# Mutations in a minibinder against holo-[acyl-carrier-protein] synthase

Holo-[acyl-carrier-protein] synthase activates acyl carrier protein by attaching a phosphopantetheine group. Its modelled binding site was largely helical, combining hydrophobic patches with several basic and a few acidic side chains, bordered by a strand and a loop.

Target sequence: MGILGIGIDVVEIKRIHILIKNIKIKLAHRILSNNELKKYFLTKNTSIFLAKHFAVKEASAKALGIGIQNGIFFNNFELYTEKLGKPKIRFLHNAKLLQKKFNIKHIHVSITKEKNYIHALVILEN

The starting binder was a 66-residue, three-helix protein: DSAIEALAERASEFYDLAEELEGSPPSPEYYRAYDDFLRAFLRGDDSEASLAAIERAFEALVAALQ

Here is the predicted structure of the unmutated complex.
């Protein structure tokens, strides 16, 4: 068993906030899955919410080795939390097909919020 | 920064116009350019090179709609 891929991304929360102010709900619709959108509408700090999701999805795509391109979109990844608050990511659609093709058995995610930045790390393991 | 705010405002006006032109689904090229613009905007800094890259990504987005 081994590590098949590693991805890291850093997002400045202020940049997300500027985009929310200007393109509003269109940003959320472009980044989020349907289940994440339901949570988005209940979230008080939408800038932090979107920054976390963007950073994790960029990190996931980097770990796959292809980025958000070639038929992989932000909504092909879904961030959720387990009972104890541990972040987890689920691959959907074309990302799920790649997960099966590459025999990815475990997806590890870690997210850190600093005052101004979100850091996300994704590790893919078979 | 005022330059980043101006680019975000231009993008907002363009997205409003693109939505008004709906009559066919946007092309795959449009969505790719949309995601490229978002990445350029969110990963950039306030440097002249970064602002130029964001502007190029925005111009590509505009072209992809036409």
């Amino acid at each position: 068993m081994g590590i098949l891929g590693i991805g890291i991304d850093v997002v400045e929360i202020k940049r997300i906030h500027i985009l929310i102010k200007n393109i509003k709900i269109k940003l959320a619709h472009r980044i989020l899955s349907n289940n994440e959108l339901k949570k988005y509408f209940l979230t008080k700090n939408t800038s932090i919410f979107l920054a976390k999701h963007f950073a994790v999805k960029e990190a996931s795509a980097k770990a796959l080795g292809i980025g958000i391109q070639n038929g992989i979109f932000f909504n092909n990844f879904e961030l959720y939390t387990e009972k104890l608050g541990k972040p987890k990511i689920r691959f959907l659609h074309n990302a799920k097909l790649l997960q099966k093709k590459f025999n990815i058995k475990h997806i590890h995610v870690s997210i850190t919020k600093e005052k101004n930045y979100i850091h996300a790390l994704v590790i893919l393991e078979n | 920064d005022s330059a980043i705010e101006a680019l975000a405002e231009r993008a907002s006006e363009f997205y409003d116009l693109a939505e008004e032109l709906e009559g066919s689904p946007p092309s795959p090229e449009y969505y790719r350019a949309y995601d490229d613009f978002l990445r350029a905007f969110l990963r950039g800094d306030d440097s002249e090179a970064s602002l130029a890259a964001i502007e190029r990504a925005f111009e590509a987005l505009v072209a992809a709609l036409q």

Binder helix 1 ran along the target from R15 to K26, while helix 2 reached target L19, L27, R30, F54 and the loop around I68. Below, residues belong to the binder unless assigned to the target. All structures and outcomes were computed, and none was measured. Each candidate was compared with its parent, the best design up to that point.

## R39→K/D46→N

R39→K/D46→N was a probable wash for predicted binding. In helix 2, K39 kept the hydrogen bond to the target I68 backbone but lost the salt bridge to target E58 and contact with target F54. Loop residue N46 held target R15 through a hydrogen bond instead of a salt bridge. The parent was retained.

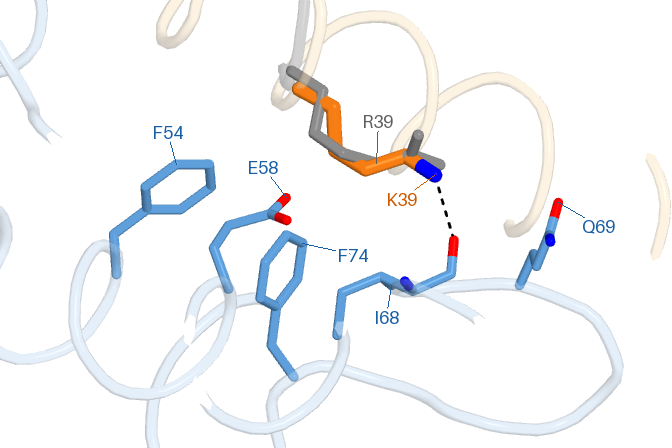
R39→K beside target F54, E58 and I68, with the old side chain gray, the new one orange and target residues blue. The close-ups each come from a single predicted structure, whose polar contacts are dashed; only those that persist from model to model count as bonds in the text.

## I4→D/E5→W

The effect of I4→D/E5→W on modelled engagement was negligible, and neither was kept. In helix 1, D4 formed a salt bridge with target R15, and W5 spread across target I18, K21 and N22. However, D45 and D46 released target R15, perhaps offsetting those gains.

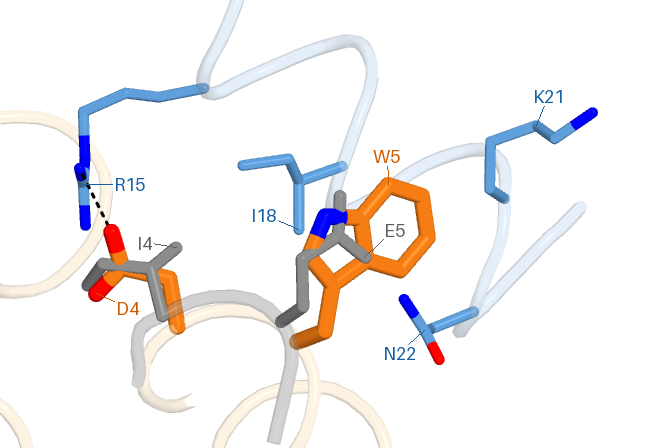
I4→D/E5→W with target R15, I18, K21 and N22.

## Y34→F/F58→A

Predicted affinity following Y34→F/F58→A turned out unchanged, so the parent stood. F34, in helix 2, still lay against target R30 and also reached target I23, suggesting that the hydroxyl was dispensable. Position 58, in helix 3, had no lasting target contact in either form.

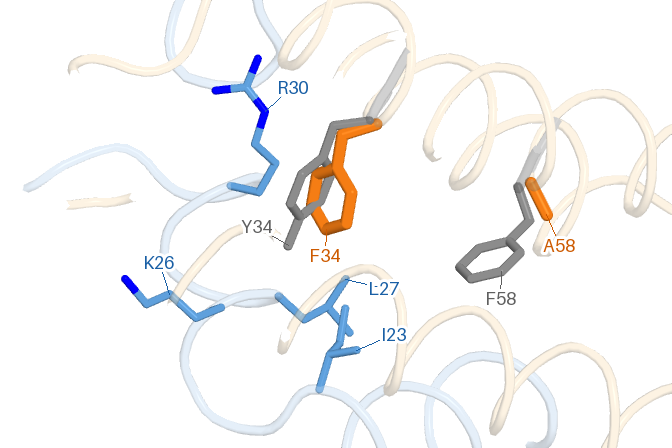
Y34→F/F58→A with target I23, K26, L27 and R30.

## Y31→Q/D45→T

When Y31→Q/D45→T was put into the binder, computed affinity held. Position 31, in helix 2, moved from target R30 to target F73. T45 preserved the loop's hydrogen bond to target R15, which used the binder backbone. Elsewhere, D1 gained a salt bridge to target K14 while D35 lost its bridge to target R30. Neither mutation was adopted.

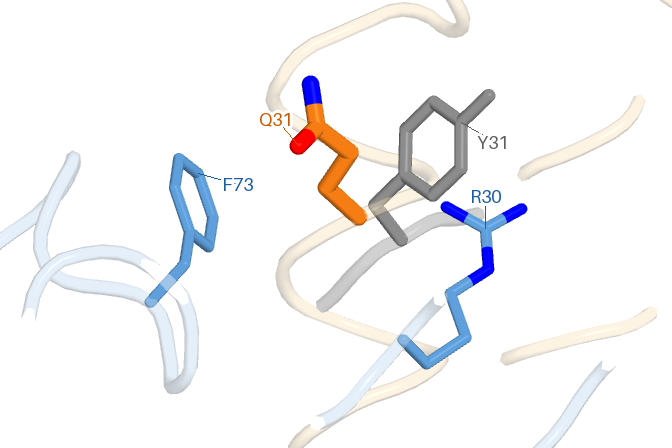
Y31→Q with target R30 and F73.

## L38→P/F41→Y

L38→P/F41→Y was a probable impairment to predicted binding and was discarded. L38 had rested on target L27 and R30, and F41 on target R15, I18 and L19. The candidate could not be placed reliably on the target. Proline plausibly disrupted helix 2, although the added tyrosine hydroxyl may also have mattered.

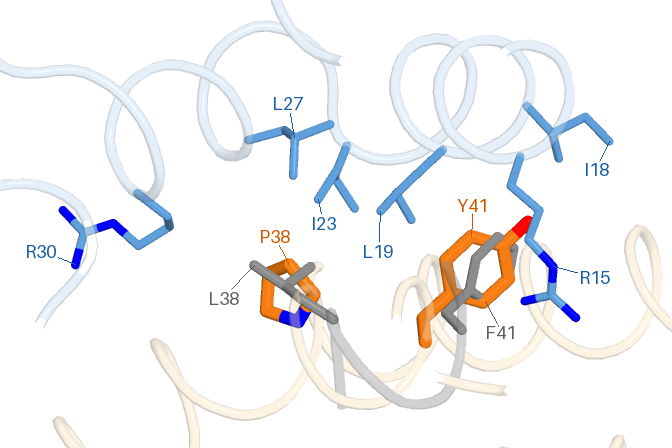
L38→P/F41→Y with target R15, I18, L19, L27 and R30.

## S12→G/R32→Q

With S12→G/R32→Q, modelled engagement improved greatly, and this candidate became the parent. In helix 1, G12 gave up serine's hydrogen bond to the target N22 backbone and only grazed target N22 and I23. In helix 2, where arginine had merely brushed the target loop, Q32 hydrogen-bonded to the target I68 backbone and lay against target Q69. Glycine may have eased crowding, and neutral glutamine may have fitted the loop better, but their contributions were not separated.

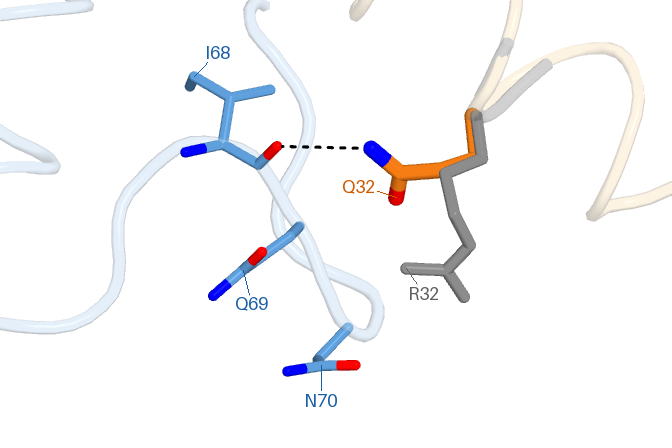
R32→Q with target I68, Q69 and N70.

## E19→R/L38→W

Predicted affinity following E19→R/L38→W turned out far lower, and the pair was rejected. Charge reversal at position 19 removed helix 1's salt bridge from that residue to target K26. W38 added contacts with target I31, F54 and F74, but Y15 left target I23 and Q32 lost its hold on the target loop. The bulky indole may have displaced the surrounding interface.

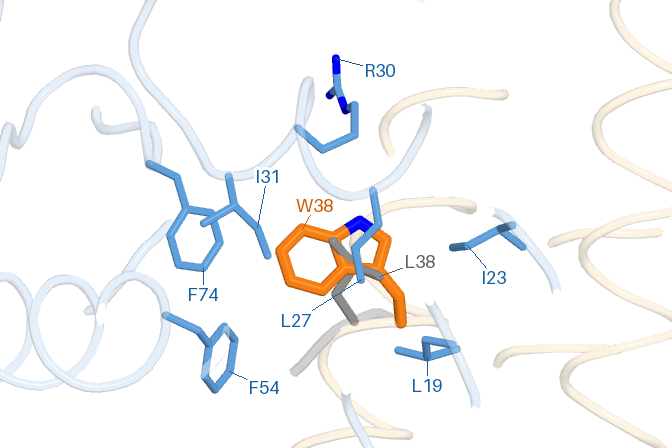
L38→W with target L27, R30, I31, F54 and F74.

## A8→L/L42→V

When A8→L/L42→V was introduced, computed affinity held, leaving the parent in place. L8 extended helix 1's reach to target L19, whereas the shorter V42 in helix 2 kept target F54 but exchanged target R15, I16 and L19 for V11. Q32 gained backbone partners in the target loop while I4, E5 and D45 lost contacts, suggesting an even trade.

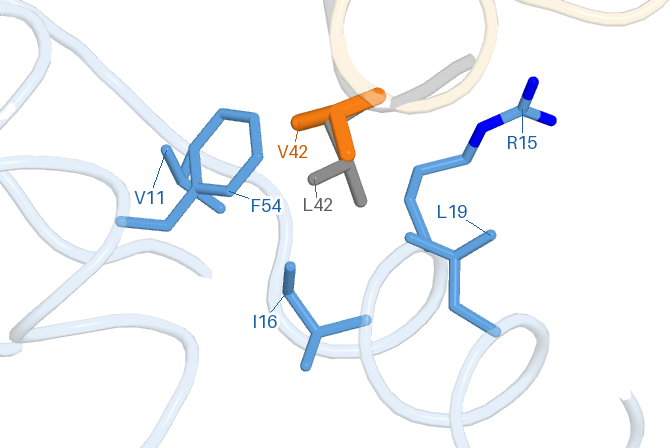
L42→V with target V11, R15, I16, L19 and F54.

## G12→H/L38→E

G12→H/L38→E was a probable severe impairment to predicted binding and was dropped. No dependable arrangement of the complex emerged. Placing a carboxylate beside hydrophobic target L27 was plausibly costly, and histidine may have crowded target N22 and I23.

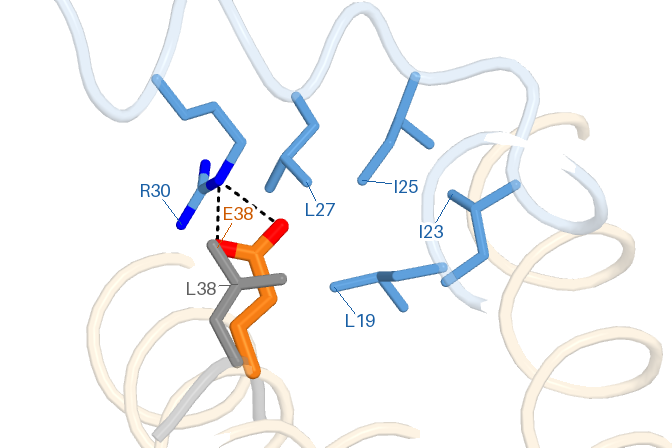
L38→E with target L19, I23, L27 and R30.

## D1→P/E9→G

With D1→P/E9→G, modelled engagement was comparable to that of the parent, which was kept. Proline removed the N-terminal salt bridge to target K14, while position 9 in helix 1 skimmed target N22 before and after. Neither acidic side chain appeared essential.

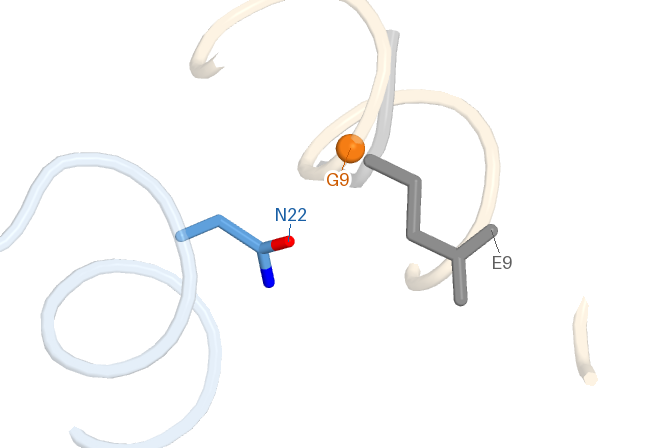
E9→G with target N22.

## G12→S/D46→E

Predicted affinity following G12→S/D46→E turned out lower, so neither was adopted. Serine restored the hydrogen bond to the target N22 backbone, while the longer E46 lost the salt bridge to target R15. Because an earlier candidate had tolerated losing that bridge, a preference for glycine at position 12 seemed plausible, though unproven.

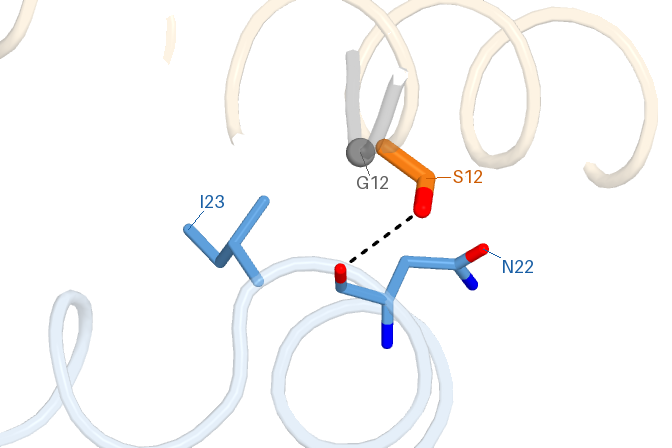
G12→S with target N22 and I23.

## D35→L/I54→L

When D35→L/I54→L was put into the binder, computed affinity fell, and the parent stood. L35, in helix 2, still touched target I68 and F74 but could not form a salt bridge with target R30. Y31 shifted from that arginine to target F73 and F74, and Q32 released target I68 and Q69. In helix 3, position 54 lost only a glancing contact with target R15.

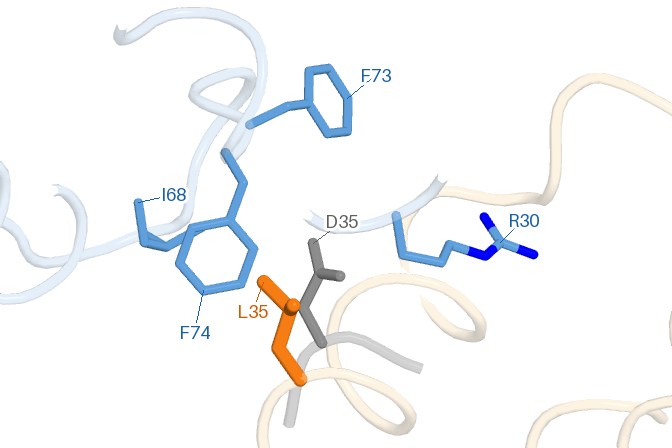
D35→L with target R30, I68, F73 and F74.

## Y34→Q/D35→F

Y34→Q/D35→F was a probable wash for predicted binding and was not retained. Q34 stayed against target R30. Like leucine, F35 gave up the salt bridge while keeping target I68 and F74, so losing that bridge did not alone explain the preceding decline. Here the Q32 contacts survived, which may have made the difference.

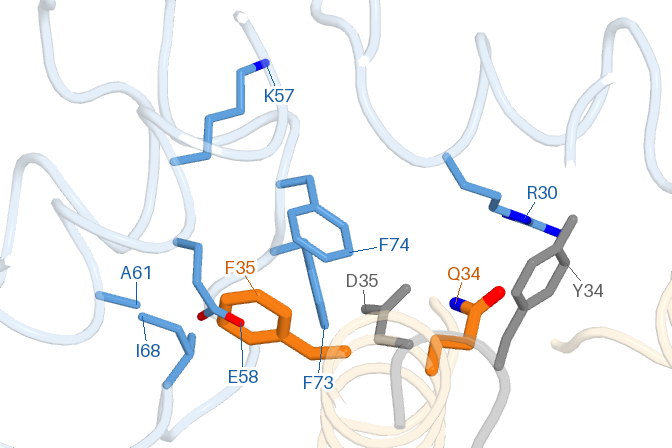
Y34→Q/D35→F with target R30, I68, F73 and F74.

## I4→L/E9→R

With I4→L/E9→R, modelled engagement improved, and both helix 1 mutations entered the parent. L4 rested on target R15 as isoleucine had, R9 remained at the fringe of target N22, and R39 stopped leaning on target I68. These contacts did not explain the gain.

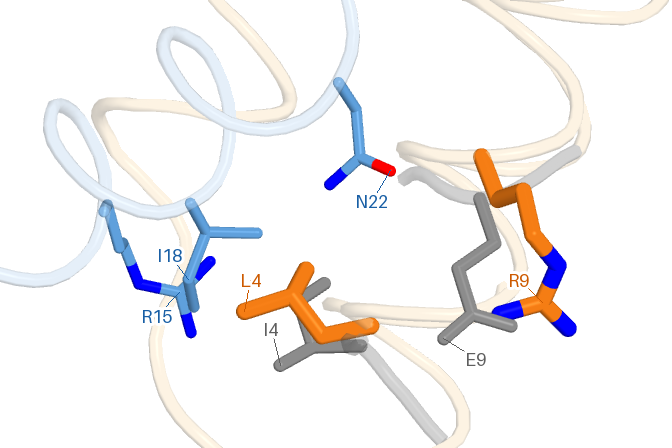
I4→L/E9→R with target R15, I18 and N22.

## R9→K/R43→M

Predicted affinity following R9→K/R43→M turned out unchanged, and the parent remained. K9 still grazed target N22. At the end of helix 2, M43 replaced salt bridges to target D9 and E58 with packing against both and target F54. Removing a positive charge near target K62, together with added Q32 contacts, may have compensated.

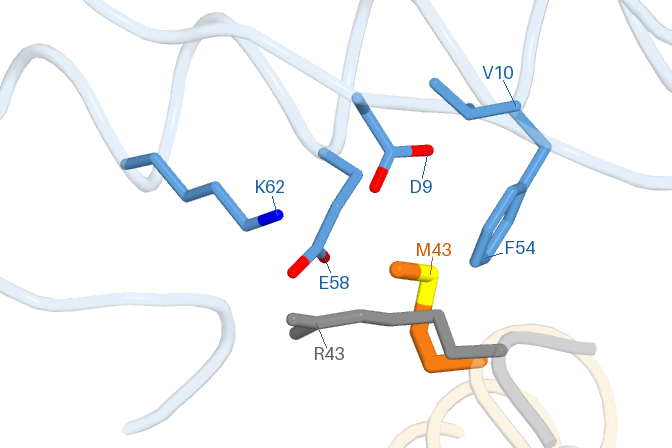
R43→M with target D9, F54, E58 and K62.

## Y31→W/R43→K

When Y31→W/R43→K was introduced, computed affinity rose, giving a new parent. W31 stayed against target R30, perhaps offering the arginine a broader aromatic face. K43 kept the salt bridge to target D9, lost that to target E58 and gained packing on target F54, still near target K62. R39 also regained target I68. Either mutation could have contributed.

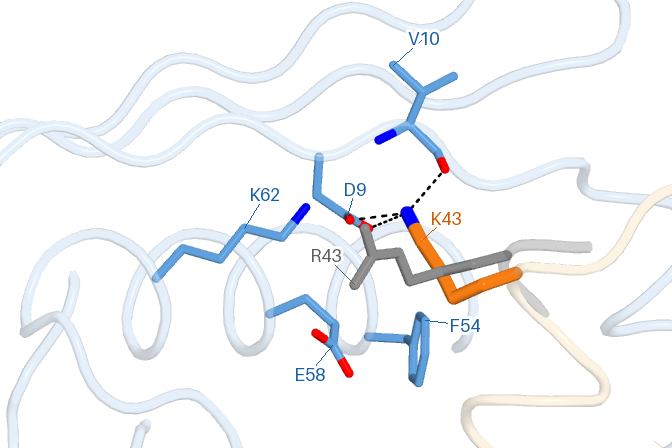
R43→K with target D9, F54, E58 and K62.

## W31→A/A64→V

W31→A/A64→V was a probable impairment to predicted binding and was set aside. A31 touched target F73 instead of R30, while Y15, Q32 and D35 lost packing against target I23, Q69 and I68, respectively. Position 64 in helix 3 made no persistent target contact, making the missing indole the likelier cause.

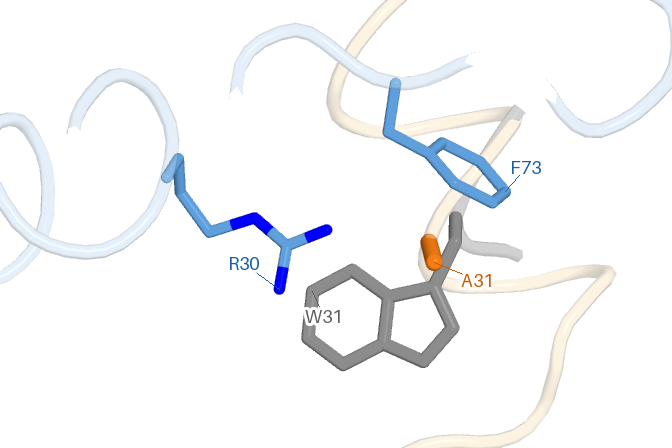
W31→A with target R30 and F73.

## S24→P/W31→A

With S24→P/W31→A, modelled engagement was reduced, and the parent was kept. Loop position 24 stayed outside the interface. A31 made a backbone hydrogen bond to target R30 but packed against target F73 instead, and R39 lost target F54 and F74. A second decline with a different partner mutation strengthened the case for tryptophan. Since the earlier Y31→Q candidate had left target R30 without penalty, the benefit seemed specific to the larger ring.

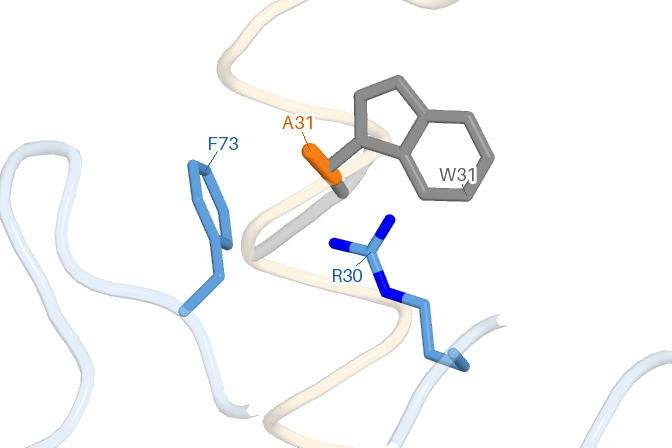
W31→A beside target R30 and F73.

## The design carrying I4→L/E9→R/S12→G/Y31→W/R32→Q/R43→K

The best design overall accumulated these six mutations. Its interface was modelled with confidence, and its predicted binding was far better than that of the starting binder.

Final sequence: DSALEALARRAGEFYDLAEELEGSPPSPEYWQAYDDFLRAFLKGDDSEASLAAIERAFEALVAALQ

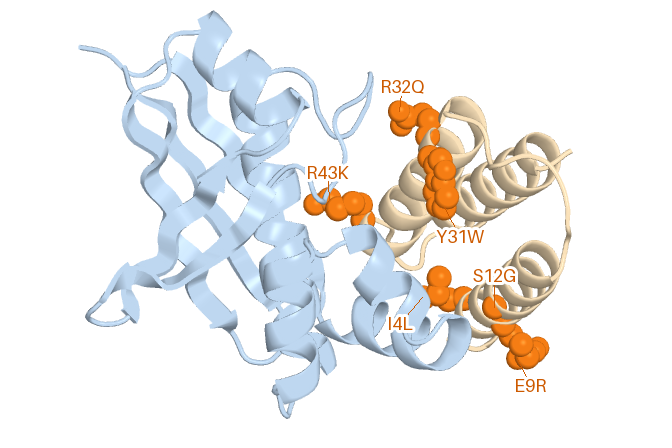
The whole final complex, with the target pale blue, the binder pale orange and side chains that differ from the start as orange spheres.

## What the predictions favored

The predictions favored a hydrophobic centre on helix 2, with L38 against target L27 and R30, and F41 and L42 around target L19. Valine was tolerated at position 42 alongside A8→L. Around this centre, they favored a large aromatic at position 31 against target R30, glutamine at 32 for the target loop backbone, and basic residues at 39 and 43 facing target E58 and D9, although methionine was tolerated at 43.

On helix 1, the preferred design placed leucine at 4 against target R15, glycine at 12 near target N22, and Y15 with acidic D16 and E19 around target K26. Loop residues 44 to 46 also held target R15. Because mutations came in pairs, these individual preferences remained inferences.

The predictions argued most strongly against proline, a charge or a bulky ring at position 38, and also disfavored candidates that enlarged 12, reversed the charge at 19, put leucine at 35 or trimmed 31 to alanine. Several salt bridges appeared dispensable, and extra contacts brought no predicted benefit in several candidates that lost established ones elsewhere.